Designing an antibody against a sarcosine oxidase gamma subunit

The target is a protein of the sarcosine oxidase gamma subunit family, from Acetobacteraceae: MSDVMTASQARFDVAAGPDLRRWVLQGRDAGLAAGAAAFGLSGVPDMLRTAQVAGGTAARLGPHELVFFAEPDRADAICSALQAGLKDIPSSLVEISDRQVAIDISGPDVELVLSSLSPMDFNIRAFPVGMATRTLLAKADGMVWRTGPQSFRLEVWRSFVPYMTEYLQKVACDVRF

The starting design is an antibody Fv: VH: QVQLVQSGAEVKKPGSSVKVSCKASGGIDIFSKFSWVRQAPGQGLEWMGWIILGIGNTNYAQKFQGRVIITADESSNTAYMELNSLKSEDTAVYYCAKARRIYDSGTQYIIGTVIDIWGQGTMVTVSS VL: DIVLTQTPLSLPVSLGDQASISCRSSQSLLDDDGNSFLHWYLQKPGQSPKLLIYKVSNRASGVPDRFSGSGSGTDFTLKISRVEAEDLGVYFCSQTDESFTTTFGAGTKLELK

Backbone model:
């Protein structure tokens, strides 16, 4: 091993994600279509993809699941529209805002940071911008969403934030060879 | 309102080290990012590095890599900058400053940063 | 390493004048989304720097509308439409790159003739 094999620290930023309102919709095709339309989309997002509206984002996390995110100033209107659009359709709409928080991670080494947390392939060809999926983040269940070329949002239960913080502290101290 | 209060002026000998503190108050959380910036007398501003308070990850300017150590104590909301092997050209005012993140309007992900709130500065004089 | 070059280094003015300060980057600051993270600070005598303009053209809270920023890519300008006594001091441009490295221009001293 030569002296050119040097240790380096991962370069990443970490911030609290935005304070959003959050709903999970579970249903069959008609329920998902009605939820997407009520949210303002032209159709249900493709599997593991996100779609944007003014002040909100929807993510398809499974064949029977959409998650909706809304900025505070749009959230009441979105909630009312979802309830009205789903009223007569078999489905389950549950607000999860109080239970789930976002942590934003970004930077040139963000994929390296995430690879230490999850067995998924975070290369941009395998995990493009706008992709979102459920996975384990270390020992915590969560959602990972690539929000930009070098940025991800981690959605985790509020109670796991101290655990994730300790894990990120460990990543910050780790030496890479 | 966020306030940054720095430790007092120091006079040091060449070859020694200095450690400047920066205590933050107000709207501070574990993700708060603090930069250190210095200014030699009559000269411009020179960024040295940053730290995230509760995570402890750092980024250093290449000029200072190996001589500067930036640390933080989350329990006291205090960041520290230690500069080793001091030389007379290290005579400067050392500022701590808090960055603010700039977010995308749609997804609200971080697209950039800006240094926003500055401490009062700490004069470090290196002379024999 | 991104270098910011400010011109002029000294700008003598009379109160009420327009003032224009240039900042040029050694490489484009334009990201994939069309943003440039170019900022302006004012340091008054004996004081810490204060943020004036962020992300090219956005005034920081409490900054008068006589301050405006413009530019794109490599060339950026700070303008003051009517210089007041409180505007005197040293102006710095700054950028933060995608590797989180921040650099500053050398400064432009705005001073009375």
């Amino acid at each position: 091993m030569s002296d050119v094999m040097t240790a380096s620290q991962a370069r990443f930023d970490v911030a609290a994600g935005p304070d959003l309102r959050r709903w999970v919709l579970q249903g069959r095709d008609a329920g998902l279509a009605a939820g997407a339309a009520a949210f303002g989309l032209s159709g249900v997002p493709d599997m593991l993809r996100t779609a944007q509206v003014a002040g909100g984002t929807a993510a398809r996390l499974g064949p029977h699941e959409l998650v909706f995110f809304a900025e505070p100033d749009r959230a009441d209107a979105i909630c009312s529209a979802l309830q009205a659009g789903l009223k007569d359709i078999p489905s389950s709409l549950v607000e999860i805002s109080d239970r789930q928080v976002a942590i934003d991670i970004s930077g040139p080494d963000v994929e390296l940071v995430l690879s230490s947390l999850s067995p998924m392939d975070f290369n941009i060809r395998a995990f493009p911008v706008g992709m979102a999926t459920r996975t384990l983040l270390a020992k915590a269940d969560g959602m990972v969403w690539r929000t930009g070329p070098q940025s991800f949002r981690l959605e985790v239960w509020r109670s796991f934030v101290p655990y994730m913080t300790e894990y990120l502290q460990k990543v910050a101290c780790d030496v890479r060879f | 309102q966020v306030q940054l209060v720095q430790s007092g002026a120091e006079v040091k000998k060449p070859g020694s080290s200095v450690k400047v503190s920066c205590k933050a108050s107000g709207g501070i959380d574990i993700f708060s990012k603090f930069s250190w910036v210095r200014q030699a007398p009559g000269q411009g501003l020179e960024w040295m590095g940053w730290i995230i308070l509760g995570i402890g990850n750092t980024n250093y300017a290449q000029k200072f890599q190996g001589r500067v150590i930036i640390t933080a104590d989350e329990s006291s909301n205090t960041a520290y900058m230690e500069l080793n092997s001091l030389k007379s050209e290290d005579t400067a005012v050392y500022y701590c400053a808090k960055a603010r993140r700039i977010y995308d309007s749609g997804t609200q992900y971080i697209i950039g940063t800006v240094i926003d709130i500055w401490g009062q500065g700490t004069m470090v004089t290196v002379s024999s | 390493d991104i270098v910011l070059t400010q011109t002029p280094l000294s700008l003598p003015v009379s109160l009420g004048d327009q003032a224009s300060i240039s900042c040029r980057s050694s490489q484009s600051l334009l990201d994939d989304d069309g943003n440039s993270f170019l900022h302006w600070y004012l340091q008054k005598p004996g004081q810490s720097p204060k943020l004036l303009i962020y992300k090219v053209s956005n005034r920081a809270s409490g900054v008068p509308d006589r301050f405006s920023g413009s530019g794109s890519g490599t060339d950026f300008t700070l303008k003051i439409s009517r210089v007041e006594a409180e505007d005197l001091g040293v102006y710095f441009c700054s950028q933060t790159d995608e590797s989180f490295t921040t650099t500053f221009g050398a400064g432009t001293k705005l001073e009375l003739k």

Every structure and binding outcome here is a computed prediction, not a measurement.

What does H:Arg101Tyr do to the starting design? (H: and L: mark the antibody's heavy and light chains, each numbered sequentially; unprefixed residues are the target's.) This CDR-H3 arginine forms a salt bridge with Asp13, hydrogen-bonds to the backbone of Val14 and packs against Ala15. Predicted binding is much weaker, and the variant cannot be placed reliably on the target. Tyrosine has no positive charge to offer Asp13, which probably accounts for much of the loss.

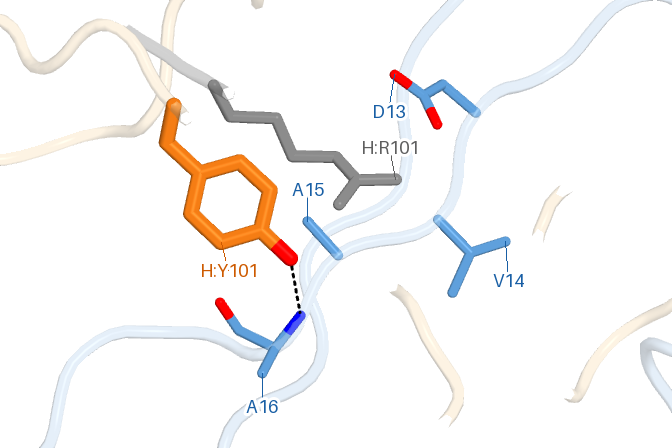
H:Arg101Tyr is shown near Asp13, Val14, Ala15 and Ala16, with the old side chain gray, the new one orange and the target's residues blue. These views use one predicted model apiece and draw its polar contacts as dashes; only those that persist from model to model count as bonds in the text.

How does H:Lys33Tyr fare in CDR-H1, where the lysine also forms a salt bridge with Asp13? The calculation strongly disfavors it and yields no dependable complex. Another charge pair is gone, and the broad ring may also fit poorly where a flexible chain lay.

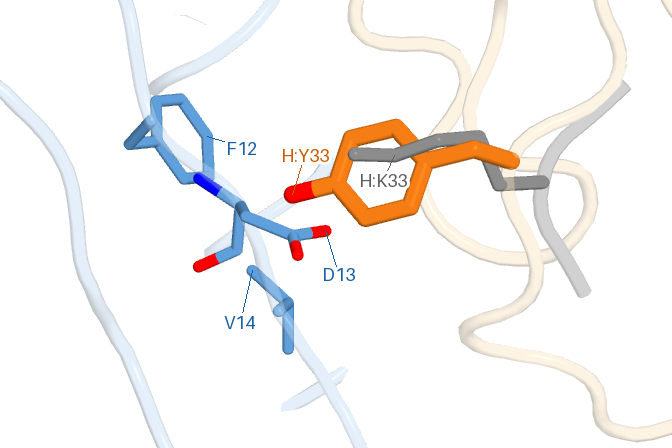
H:Lys33Tyr, laid onto the earlier design's pose, is shown with Phe12, Asp13 and Val14.

What if H:Lys33Asn puts a small polar group in place of that same partner of Asp13? It is predicted to diminish binding, though less severely than tyrosine. The asparagine makes no consistent contact with the target, while L:Phe100 gains one with Ser106. Both replacements are neutral, so the position appears to need its charge.

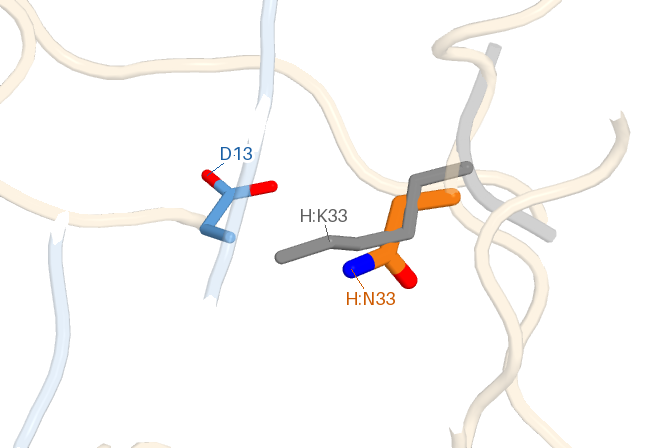
H:Lys33Asn is shown beside Asp13.

What follows from L:Phe100Ser in CDR-L3? The phenylalanine rests against Phe12, Asp13 and the loop residues Gly107 and Pro108. Predicted binding is far weaker, with no trustworthy binding arrangement. Serine is probably too small and polar to cover this patch.

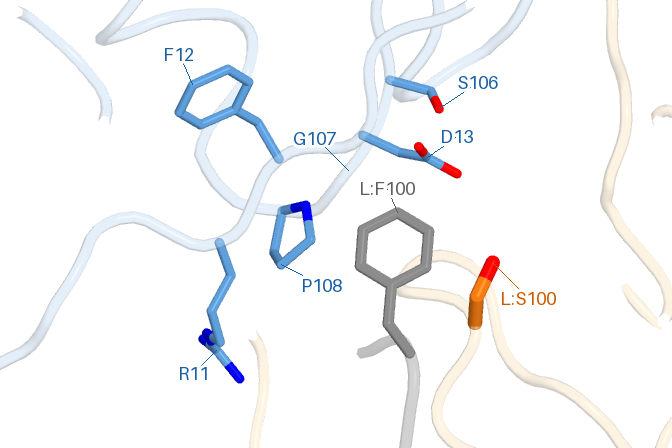
L:Phe100Ser is shown with Arg11, Phe12, Asp13, Ser106, Gly107 and Pro108.

Can asparagine, in H:Arg101Asn, take over the arginine's contacts with Asp13, Val14 and Ala15? The variant is heavily disfavored by the calculation, and its position on the target is uncertain. Asparagine can donate hydrogen bonds, but it likely lacks the reach and charge needed here.

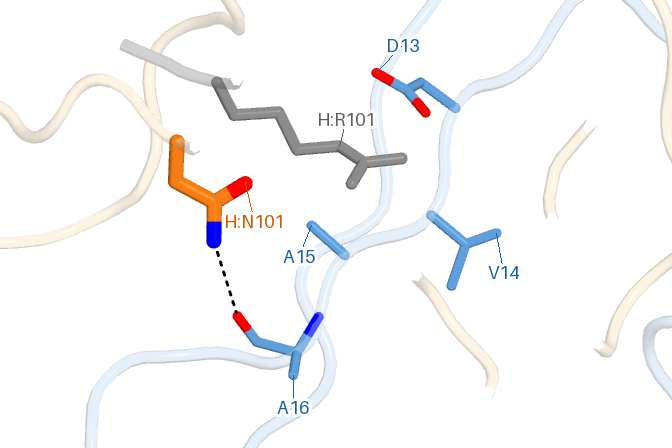
H:Arg101Asn is shown with Asp13, Val14, Ala15 and Ala16.

What comes of exchanging one hydrophobic residue for another with H:Phe31Leu? This CDR-H1 ring lies against Val14, Ala15, Ala16 and Ile103. The mutation is predicted to diminish binding sharply, and no convincing complex emerges. Small side chains such as alanine leave a strand's surface exposed, and a flat ring may cover it better than a branched leucine can.

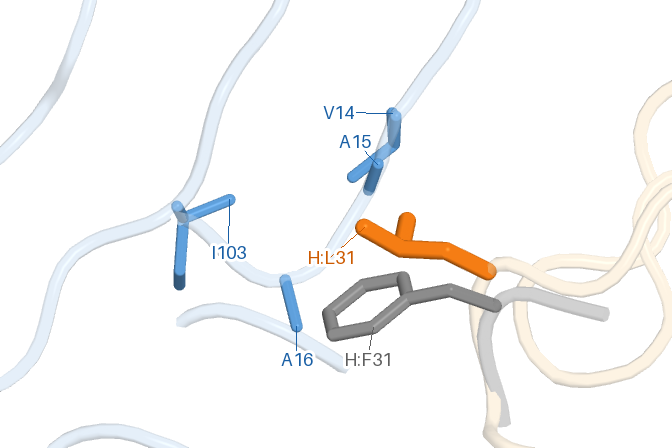
H:Phe31Leu, laid onto the earlier design's pose, is shown with Val14, Ala15, Ala16 and Ile103.

How does H:Arg101Pro affect the hold that arginine has on Asp13, Val14 and Ala15? Predicted binding is much weaker, without a well-defined docking position. Proline may distort the loop, but the simpler inference covers tyrosine and asparagine too: none supplies a long, positively charged side chain.

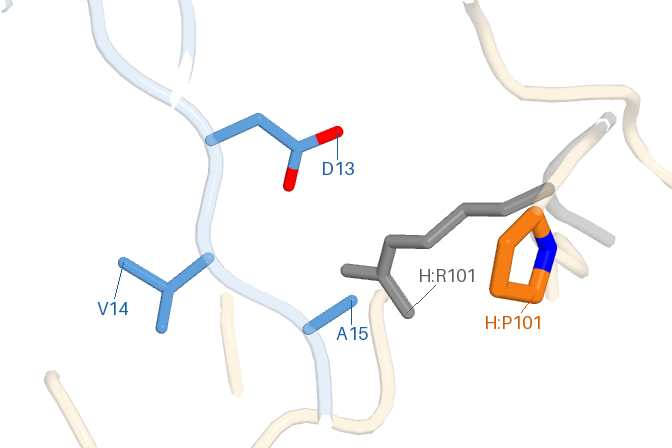
H:Arg101Pro is shown with Asp13, Val14 and Ala15.

What about H:Ile110Leu, at a CDR-H3 residue that only grazes Asp13, Ala15, Asp104 and Ser106? Predicted binding is stronger, and this variant becomes the current lead. The leucine packs against Asp104. Nearby, H:Tyr103 gains a hydrogen bond to the Ala16 backbone and contact with Pro18, while H:Tyr109 gains a hydrogen bond to Gln52 and leaves Gly148 and Ser151. Moving the side chain's branch one carbon outward seems to let the loop settle into a better fit.

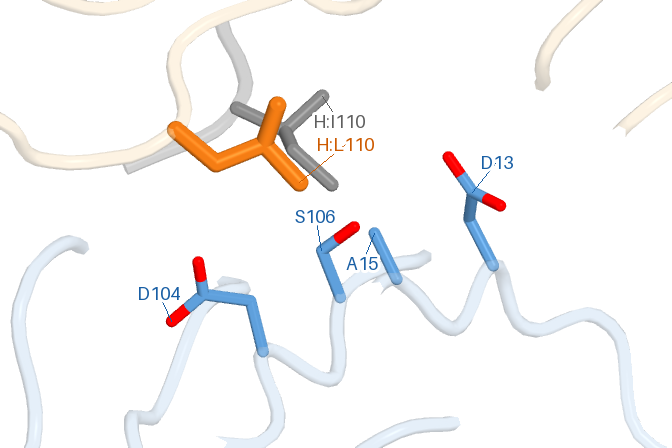
H:Ile110Leu is shown with Asp13, Ala15, Asp104 and Ser106.

What happens when H:Tyr109Arg is added next door? In the current lead, this tyrosine hydrogen-bonds to Gln52 and Trp145 and packs against Trp145 and Thr147. The calculation favors the mutation, so it is carried forward. The arginine stays against Thr147 and hydrogen-bonds to its backbone. Its flexibility may suit this surface, but the contacts alone do not explain the gain, since several are given up.

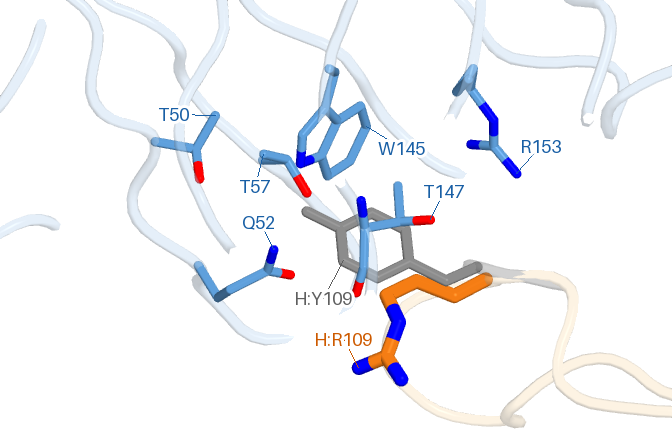
H:Tyr109Arg is shown with Thr50, Gln52, Thr57, Trp145, Thr147 and Arg153.

How does the same exchange play out in H:Tyr103Arg, where the CDR-H3 tyrosine hydrogen-bonds to the Ala16 backbone? It is predicted to boost binding and joins the current lead. The arginine keeps that bond and adds a salt bridge with Asp104, which apparently outweighs the like charge of nearby Arg153. H:Thr107 picks up contact with Trp145 and a backbone hydrogen bond to Arg153. Meanwhile H:Gln108 no longer packs against Glu71, and H:Arg109 trades its hydrogen bond to Thr147 for contact with Gly148.

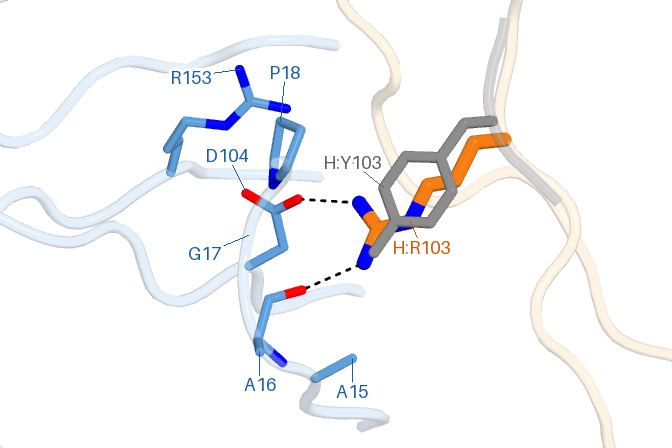
H:Tyr103Arg is shown with Ala15, Ala16, Gly17, Pro18, Asp104 and Arg153.

Does L:Phe100Leu alter the picture at the patch where the ring meets Phe12, Asp13, Gly107 and Pro108? Predicted binding is about the same, and the current lead keeps its phenylalanine. Leucine packs against Arg11, Phe12 and Pro108, and H:Arg109 gains a hydrogen bond to Ser151. Set beside the serine result, this suggests that nonpolar bulk matters here more than aromaticity.

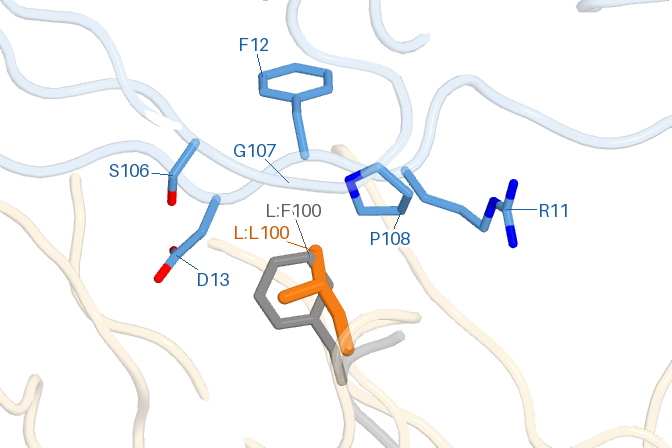
L:Phe100Leu is shown with Arg11, Phe12, Asp13, Ser106, Gly107 and Pro108.

What is the effect of H:Ile52Asp, at a CDR-H2 isoleucine that leans on Asp13? The calculation disfavors it. The new aspartate finds no stable partner on the target. H:Trp50, H:Asn57 and H:Thr58 pick up contacts with Ala10, but H:Ile55 loses Phe12, H:Thr58 loses Gln9 and L:Phe100 loses Pro108. Repulsion from Asp13, along with the missing nonpolar contact, is a likely cause.

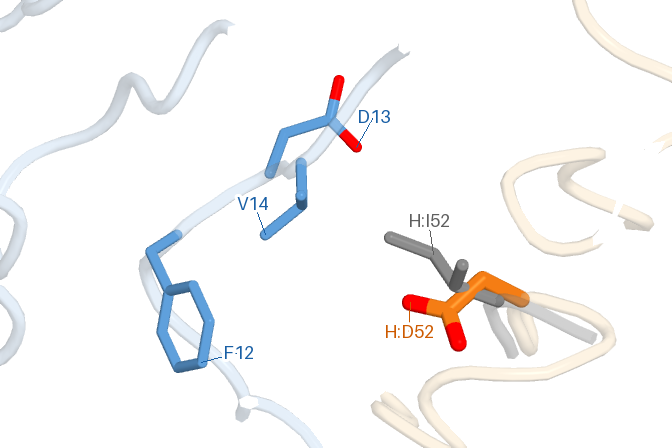
H:Ile52Asp is shown with Phe12, Asp13 and Val14.

And H:Ile55Asp, farther along the same loop? This isoleucine nestles among Phe12, Val14 and the helix residues Thr165 and Leu168. Predicted binding is far weaker, and the model settles on no credible complex. Placing a charge in such a greasy pocket probably costs the aspartate its surrounding water with little in return.

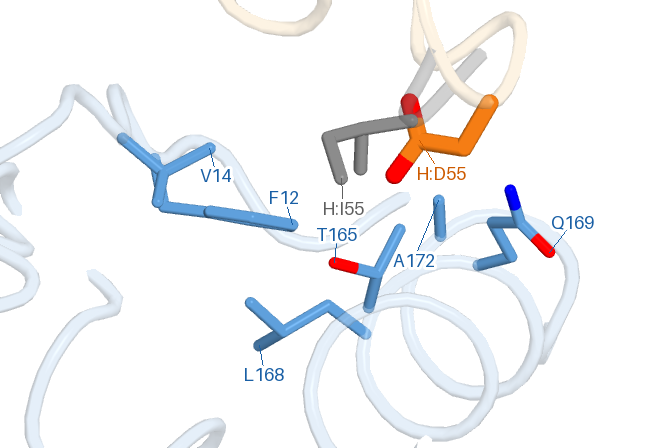
H:Ile55Asp, laid onto the earlier design's pose, is shown with Phe12, Val14, Thr165, Leu168, Gln169 and Ala172.

Where does H:Thr58Pro lead, given that this CDR-H2 threonine hydrogen-bonds to Gln9? Predicted binding is essentially unchanged, and the mutation is not kept. Proline packs against Arg176 and bonds to it through its own backbone. H:Asn59 and H:Tyr60 gain hydrogen bonds to Ala10 and Gln9 respectively, and H:Lys33 packs against Asp13, while H:Ile55 loses Phe12. This edge of the interface seems able to exchange one set of contacts for another.

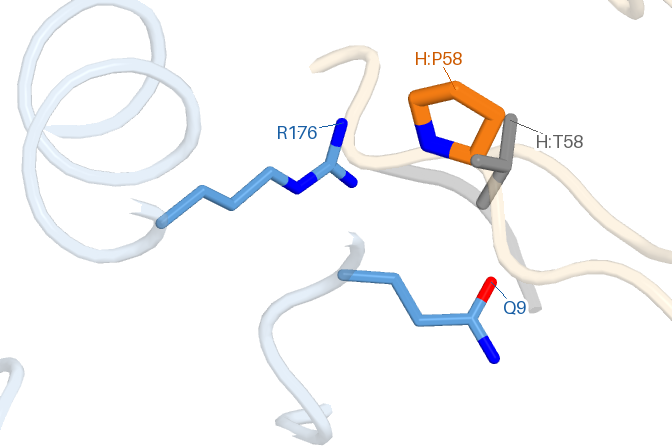
H:Thr58Pro is shown with Gln9 and Arg176.

What does a ring do in H:Asn57Phe? The CDR-H2 asparagine hydrogen-bonds to the Phe12 backbone and packs against Phe12 and Ala172. The calculation shows no real preference, so the current lead stands. Phenylalanine touches Gln9, Phe12 and Ala172, H:Ile55 shifts from Phe12 to Gln169, and L:Phe100 gains Arg11. The added packing may just offset the hydrogen bonds lost here and between H:Thr58 and Gln9.

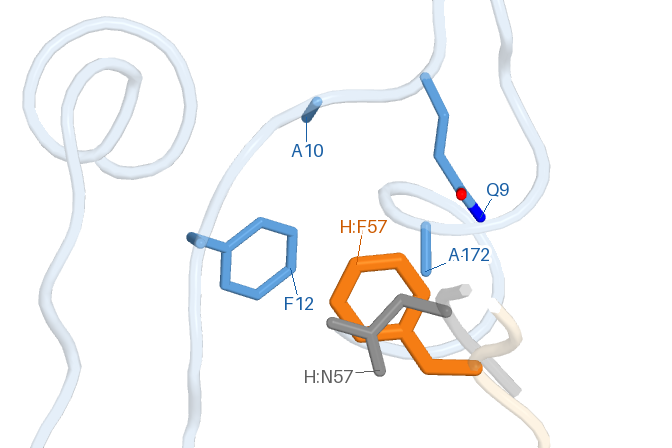
H:Asn57Phe is shown with Gln9, Ala10, Phe12 and Ala172.

The best design overall carries H:Tyr103Arg/H:Tyr109Arg/H:Ile110Leu, all in CDR-H3. Its predicted binding is much stronger than that of the starting design, and its interface is modelled with confidence.

Its sequence is: VH: QVQLVQSGAEVKKPGSSVKVSCKASGGIDIFSKFSWVRQAPGQGLEWMGWIILGIGNTNYAQKFQGRVIITADESSNTAYMELNSLKSEDTAVYYCAKARRIRDSGTQRLIGTVIDIWGQGTMVTVSS VL: DIVLTQTPLSLPVSLGDQASISCRSSQSLLDDDGNSFLHWYLQKPGQSPKLLIYKVSNRASGVPDRFSGSGSGTDFTLKISRVEAEDLGVYFCSQTDESFTTTFGAGTKLELK

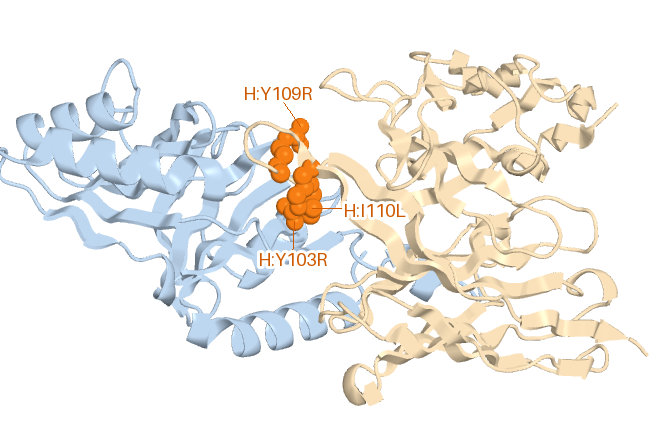
The whole final complex shows the target in pale blue and the antibody in pale orange, with the side chains that differ from the start as orange spheres.

So what does this target want from a binder? The predictions favor a firm hold on the stretch from Phe12 to Ala16, with H:Lys33 and H:Arg101 both presenting long, positive side chains to Asp13. Around those charges they favor nonpolar cover: an aromatic ring at H:31 over Val14 to Ala16, isoleucine at H:52, isoleucine at H:55 between Phe12 and the helix, and phenylalanine or leucine at L:100 against Phe12 and Pro108.

In CDR-H3, the predictions favor arginine at H:103 to pair with Asp104, leucine at H:110 to pack against Ala15, Asp104 and Ser106, and arginine at H:109 along Thr147 and Gly148. H:57 and H:58 appear more forgiving, as each accepts a very different residue with little predicted change. The changes to avoid, by these calculations, are removing either positive partner of Asp13, replacing the H:31 ring with leucine, making L:100 small and polar, and putting a negative charge at H:52 or H:55.